The target is MORN repeat-containing protein 2, a bony vertebrate protein, though the sequence here may be just one domain of it.

Target sequence: MMEEGIAKAGETSEVLQISFVFPNGDTYDGECSRSSTGAIERSGMGVNRGPKGMTYTGSWKKDRMHGLGKLEHPSGAMYEGEFIGNKFHGRGTYTFPDGTQYVGNFIENKMIGEGEYVDANKLQWKGSFHHKAAPGLKLRLKM

The binder is a nanobody of 113 residues.

Starting sequence: QVQLQESGGGLVQAGGSLRLSCAASGNTFGNFLIGWYRQAPGKEREFVAAILNERYTRYADSVKGRFTISRDNAKNTVYLQMNSLKPEDTAVYYCASAGGRYWGQGTQVTVSS

The site lies mostly on β-strands, where the target's Met45 and Leu68 sit among several glycines and polar side chains. Every structure and binding change below comes from a computer prediction, not from the lab.

Each candidate is compared with the parent, the best design so far. Substitutions are always in the nanobody, and numbering runs sequentially along each chain rather than following an antibody scheme.

## Trp52 and Lys100

In CDR2, Leu52 rests on the target's Leu68, Gly69 and Glu80, while Gly100 in CDR3 only grazes target Gln17. Would p.Leu52Trp with p.Gly100Lys disrupt binding? Yes, severely, in the prediction: no reliable complex emerges. Tryptophan may be too bulky for leucine's spot, though the lysine could also be responsible.

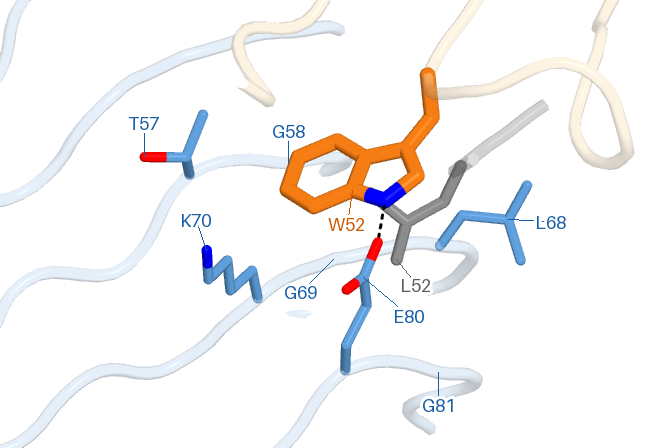
The p.Leu52Trp substitution near target Leu68, Gly69 and Glu80, with the old side chain gray, the new one orange and target residues blue. Only one of the repeated predictions is pictured each time, with dashes for its possible hydrogen bonds; the text counts only contacts that most of the models share.

## His98 and Ser101

In CDR3, Ala98 lies against the target's Met45 and Thr57, and Arg101 brushes target Ser19. Do p.Ala98His and p.Arg101Ser tighten or loosen the modelled complex? They loosen it greatly, leaving no trustworthy pose. A histidine ring may crowd the space alanine fills, but the two changes cannot be separated.

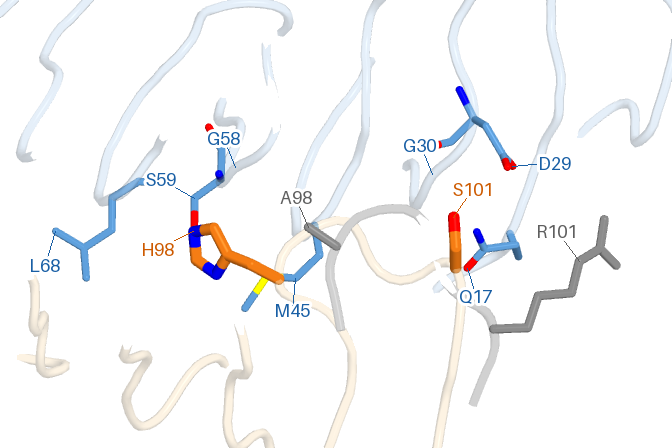
The p.Ala98His and p.Arg101Ser variant laid onto the parent's pose, with target Gln17, Met45 and Gly58.

## Pro33

Leu33 in CDR1 touches the target's Met45, Gly58 and Leu68. Could p.Leu33Pro boost binding? No, it likely reduces it. Proline keeps Met45 and Gly58 and adds Thr57, but no longer reaches Leu68. Leucine's length probably matters because it spans both of these hydrophobic target side chains.

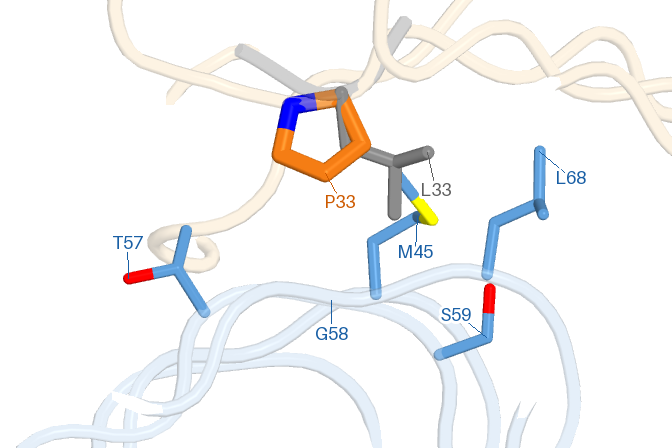
The p.Leu33Pro substitution with target Met45, Thr57, Gly58 and Leu68.

## Leu31 and Ile102

Neither Asn31 in CDR1 nor Tyr102 in CDR3 has a steady contact with the target. Would p.Asn31Leu and p.Tyr102Ile hurt how the nanobody sticks? Yes, they are predicted to hurt. The new residues make no steady contact either, so the contacts offer no explanation.

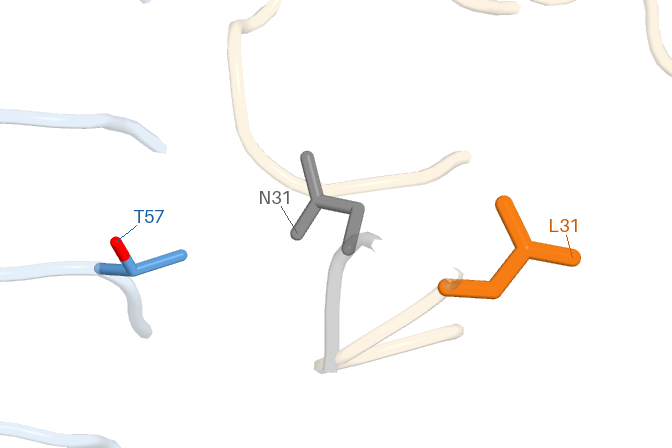
The p.Asn31Leu substitution with target Thr57.

## Lys35, Arg52 and Asn56

Gly35 in CDR1 skims target Met45, and Leu52 leans on the patch around target Leu68. Tyr56 in CDR2 covers the target's Leu68, Glu80, Gly81 and Arg91 through Thr93, hydrogen bonding to Thr93 and to the backbone of Gly92 and Thr93.

Does a variant with p.Gly35Lys, p.Leu52Arg and p.Tyr56Asn lose affinity? Yes, predicted affinity falls sharply, and the model cannot place the nanobody with confidence. Losing the broad tyrosine ring is one plausible cause, and putting long, charged side chains beside hydrophobic ones is another.

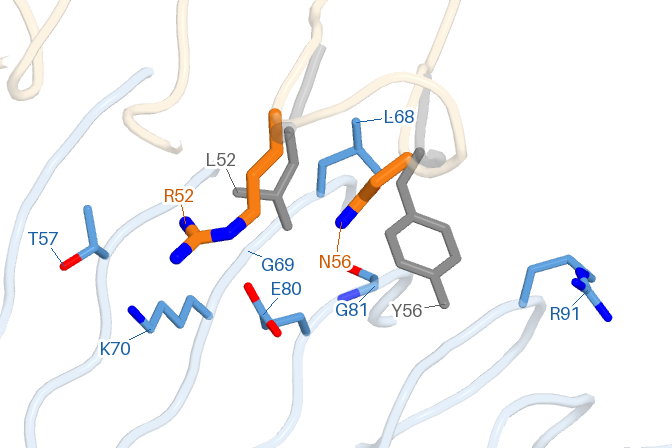
The variant with p.Tyr56Asn and p.Leu52Arg laid onto the parent's pose, with target Leu68, Glu80, Gly81 and Arg91.

## Gln58 and Arg102

Arg58 in CDR2 lies over the target's Gly67 and Leu68, while Tyr102 has no lasting contact. Do p.Arg58Gln and p.Tyr102Arg raise predicted binding? They do, and this candidate becomes the parent. Gln58 touches the same residues and Arg102 stays off the target. A neutral side chain may sit more comfortably beside Leu68, but the contacts do not explain the gain or show which change supplies it.

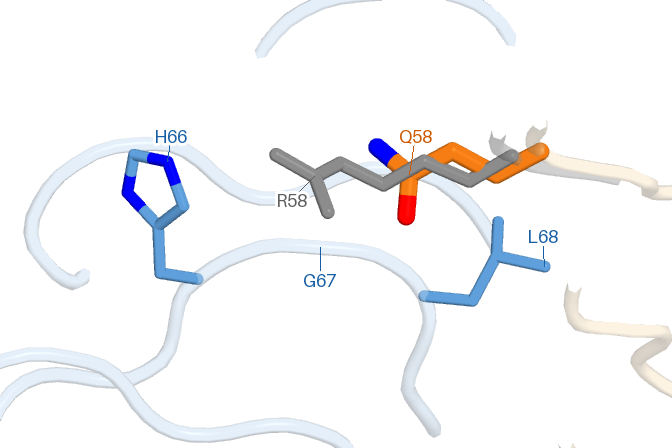
The p.Arg58Gln substitution with target His66, Gly67 and Leu68.

## Pro98

In this parent, Ala98 meets the target's Met45, Thr57 and Gly58. Would p.Ala98Pro disrupt binding? No, it enhances predicted binding, and the proline is carried forward. It keeps those contacts and adds target Gly46, though framework Trp103 leaves target Gln17. Glycines leave the target's strands exposed, and a compact ring probably fits well against them while also stiffening CDR3.

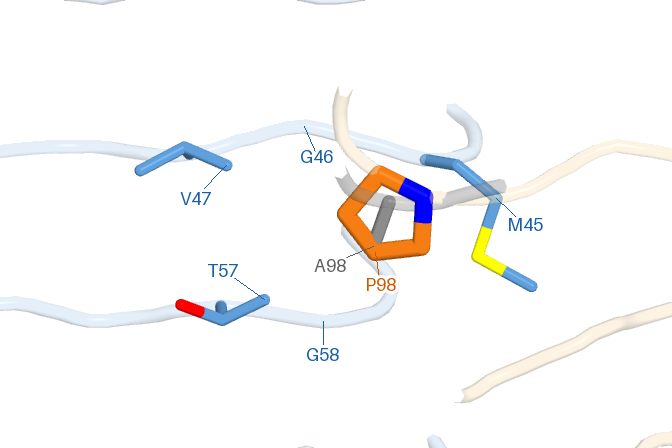
The p.Ala98Pro substitution with target Met45, Gly46, Thr57 and Gly58.

## Glu33 and His96

Leu33 spans the target's Met45, Gly58 and Leu68, and Ala96 in CDR3 also touches Met45. In the model, do p.Leu33Glu and p.Ala96His tighten or loosen the complex? They loosen it, so the parent stays.

Glu33 hydrogen bonds to target Ser59, and His96 and Trp103 to target Glu31. However, framework Arg45 loses its salt bridge to Glu31, and a carboxylate now sits against Met45 and Leu68. The new hydrogen bonds apparently do not cover those costs.

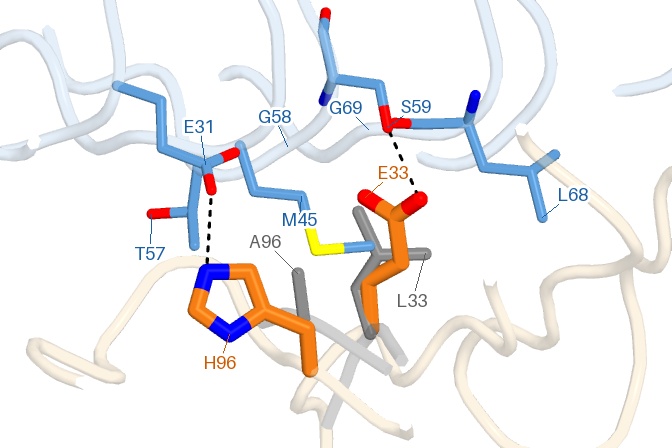
The p.Leu33Glu and p.Ala96His substitutions with target Glu31, Met45, Ser59 and Leu68.

## Asn35

Gly35 makes only glancing contact with target Met45. Could p.Gly35Asn strengthen binding? No, binding likely stays about level, and the parent is kept. Asparagine settles against Met45 and hydrogen bonds to target Ser59, while the nanobody's Ala50 meets target Leu68. The cost of stripping water from the amide may offset these gains.

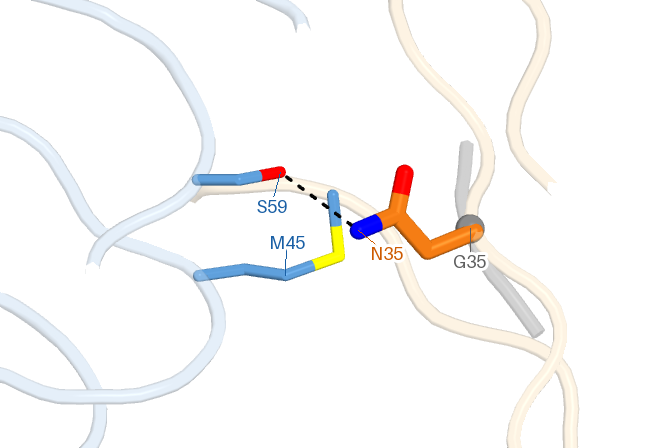
The p.Gly35Asn substitution with target Met45 and Ser59.

## Ile52 and Arg98

Leu52 sits on the target's Leu68, Gly69 and Glu80, and Pro98 on its Met45, Gly46, Thr57 and Gly58. Would p.Leu52Ile and p.Pro98Arg hurt binding? Yes, they are predicted to hurt badly, with no convincing complex. Arginine seems too long for proline's niche, and isoleucine's branch near the backbone may also fit poorly.

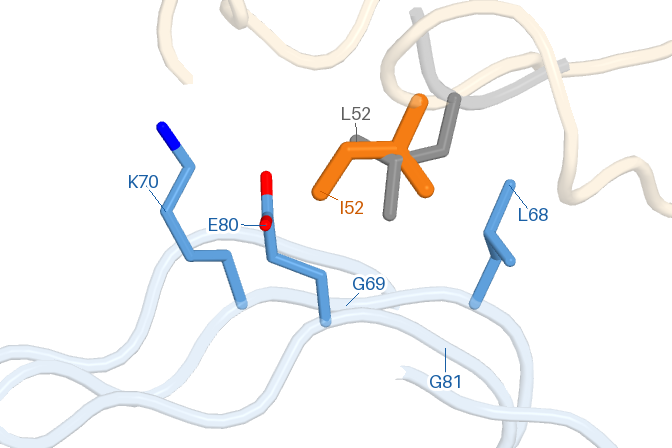
The p.Leu52Ile substitution with target Leu68, Gly69 and Glu80.

## Val31, Asn35 and Thr99

Asn31 has no steady target contact, while Gly35 and CDR3's Gly99 just reach the target's Met45 and Val47, respectively. Does a variant with p.Asn31Val, p.Gly35Asn and p.Gly99Thr lose affinity? No, it gains predicted affinity and becomes the parent.

Asn35 again meets target Met45 and Ser59, Val31 stays off the target, and Thr99 only grazes Val47. The pose shifts, however, bringing the nanobody's Phe32 onto target Thr57 and Lys70. Since Asn35 alone changes little, the gain probably needs one or both of the other substitutions, perhaps through their effect on loop shape.

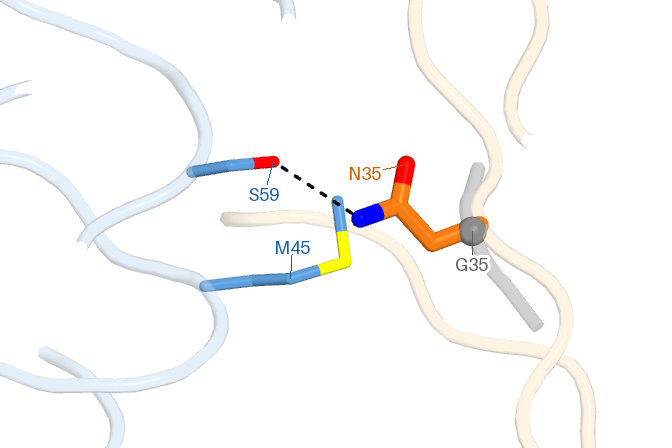
The p.Gly35Asn substitution in this candidate, with target Met45 and Ser59.

## Thr52 and Lys55

Leu52 now contacts the target's Leu68, Glu80 and Gly81, and Arg55 in CDR2 hydrogen bonds to target Thr93. Do p.Leu52Thr and p.Arg55Lys raise predicted binding? They don't; they lower it greatly.

Thr52 hydrogen bonds to Glu80 but loses Gly81, and Lys55 finds no steady partner. The nanobody's Glu54 comes close to the like-charged Glu80, while Leu33, Asn35 and Arg45 each lose a contact. The pair seems to unsettle the interface well beyond CDR2.

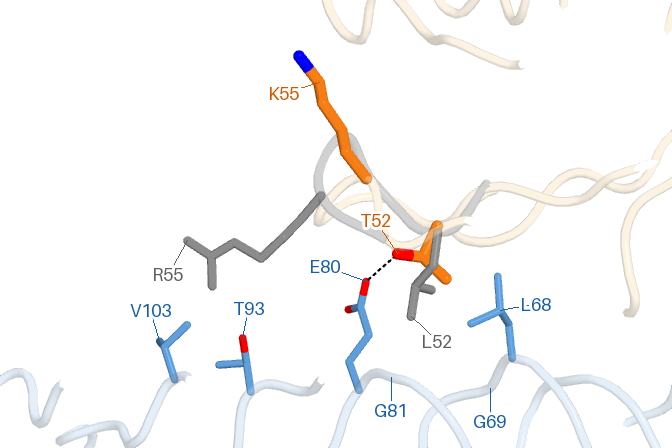
The p.Leu52Thr and p.Arg55Lys substitutions with target Leu68, Glu80, Gly81 and Thr93.

## Ile33, Leu50 and Asp97

Leu33 bridges the target's Met45 and Leu68, CDR2's Ala50 touches Leu68, and CDR3's Ser97 brushes Met45. Would p.Leu33Ile, p.Ala50Leu and p.Ser97Asp disrupt binding? Yes, heavily, according to the model, which finds no dependable pose. Crowding around Leu68 or a new charge near Met45 could each be to blame.

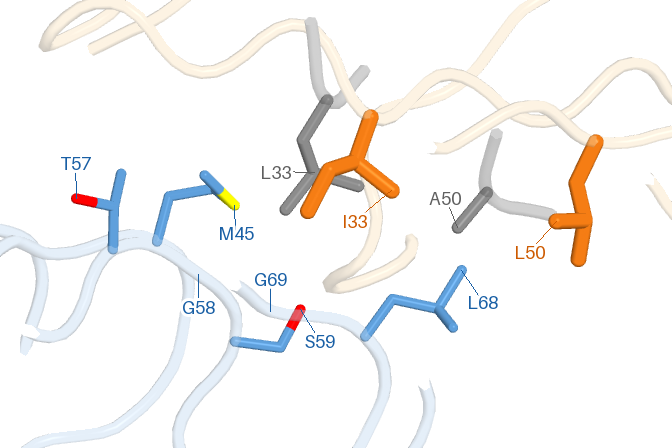
The p.Leu33Ile and p.Ala50Leu substitutions with target Met45, Gly58 and Leu68.

## Val35, Thr55 and Ser101

Asn35 touches target Met45 and hydrogen bonds to target Ser59, Arg55 bonds to target Thr93, and Arg101 skims target Gln17. Do p.Asn35Val, p.Arg55Thr and p.Arg101Ser tighten or loosen the modelled complex? They loosen it. Valine keeps Met45, but the bonds to Ser59 and Thr93 disappear, and Leu33 slips off Met45. Those losses probably contribute, though no single substitution can be blamed.

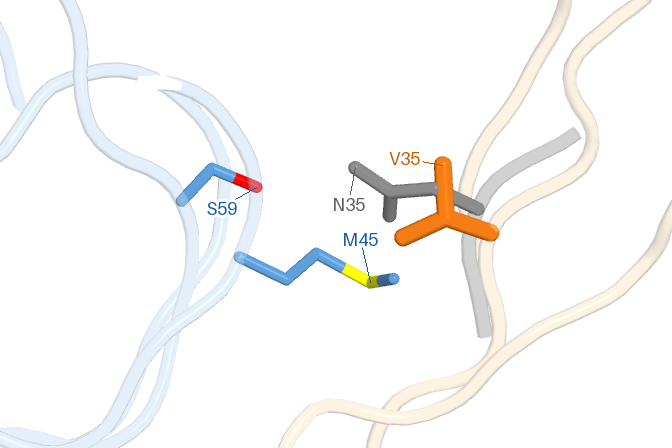
The p.Asn35Val substitution with target Met45 and Ser59.

## Leu51 and Ala98

Ile51 in CDR2 is at the edge of target Leu68, and Pro98 covers the target's Met45, Gly46 and Thr57. Could p.Ile51Leu and p.Pro98Ala boost binding? No, they likely reduce it a great deal.

Leu51 remains marginal, and Ala98 keeps only Met45. In the framework, Tyr37 loses target Met45, and Arg45 loses target Val15 and Glu31. This fits the earlier benefit of proline, although Leu51 may add to the drop.

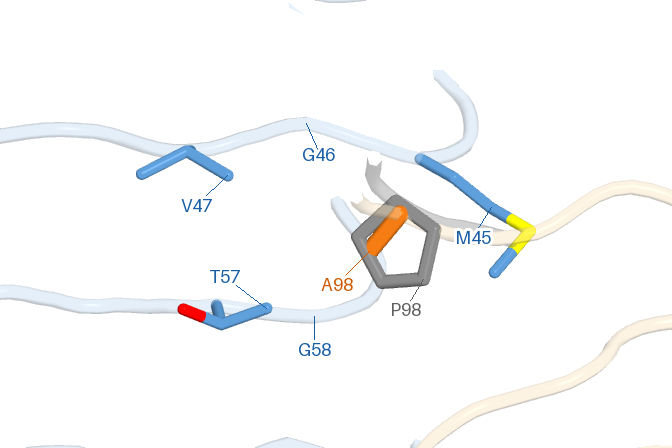
The p.Pro98Ala substitution with target Met45, Gly46 and Thr57.

## Tyr52

Leu52 nestles against the target's Leu68, Glu80 and Gly81. Would p.Leu52Tyr hurt binding? Yes, it is predicted to hurt severely, and no credible pose remains. Here the change at position 52 is enough on its own, suggesting that the spot has no room for an aromatic ring. The earlier tryptophan candidate points the same way.

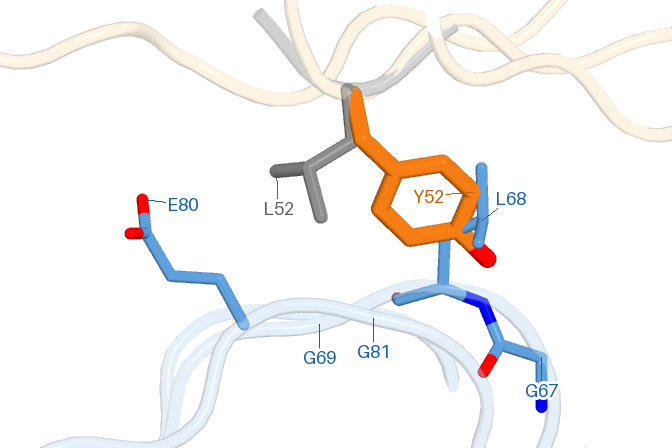
The p.Leu52Tyr variant laid onto the parent's pose, with target Leu68, Glu80 and Gly81.

## Leu51, Ser56 and Ser96

Ile51 and Ala96 lightly touch the target's Leu68 and Met45, respectively. Tyr56 lies across target Leu68, Gly81, Arg91 and Gly92 and hydrogen bonds to Gly92 and Thr93. Does a variant with p.Ile51Leu, p.Tyr56Ser and p.Ala96Ser lose affinity? Yes, the predicted loss is large, with no reliable pose. Serine keeps a hydroxyl but lacks tyrosine's reach and surface, making it a likely culprit, though it is not tested alone.

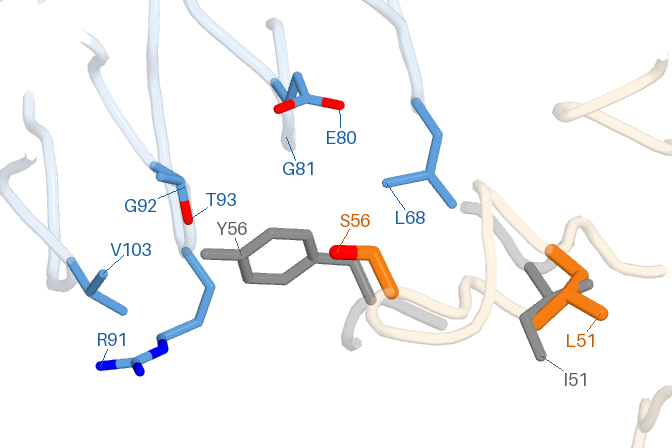
The p.Tyr56Ser and p.Ile51Leu substitutions with target Leu68, Arg91, Gly92 and Thr93.

## What this target wants

The best design carries p.Asn31Val, p.Gly35Asn, p.Arg58Gln, p.Ala98Pro, p.Gly99Thr and p.Tyr102Arg. Its predicted binding is far better than the starting design's, and its interface is modelled with confidence.

Final sequence: QVQLQESGGGLVQAGGSLRLSCAASGNTFGVFLINWYRQAPGKEREFVAAILNERYTQYADSVKGRFTISRDNAKNTVYLQMNSLKPEDTAVYYCASPTGRRWGQGTQVTVSS

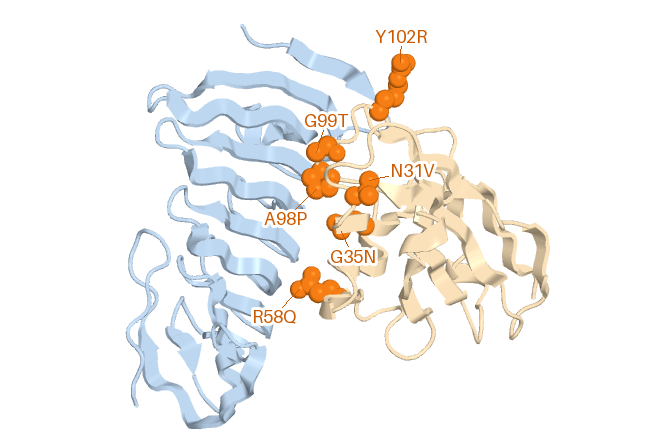
The whole final complex, with the target pale blue, the nanobody pale orange and side chains that differ from the start as orange spheres.

The predictions favor closely fitting, nonpolar side chains around the target's Met45 and Leu68. Leucine at 33 spans the two, leucine at 52 sits by Leu68, and proline at 98 fills the space by Met45, Gly46 and Thr57. Tyrosine at 56 provides a broad ring and hydrogen bonds to target Gly92 and Thr93. Phe32, Tyr37 and Ala50 extend this packing.

Around that core, the favored design has polar side chains with partners. The nanobody's Asn35, Asn53, Arg55 and Gln58 hydrogen bond to the target's Ser59, Glu80, Thr93 and Glu82, respectively, and its Arg45 forms a salt bridge with target Glu31.

The predictions argue most directly against tyrosine at 52 and proline at 33. Evidence from combined substitutions also discourages other replacements for these leucines, large side chains at 98, small ones at 56, and giving up Arg55. Above all, the modelled results favor keeping the nonpolar fit over trading it for extra hydrogen bonds.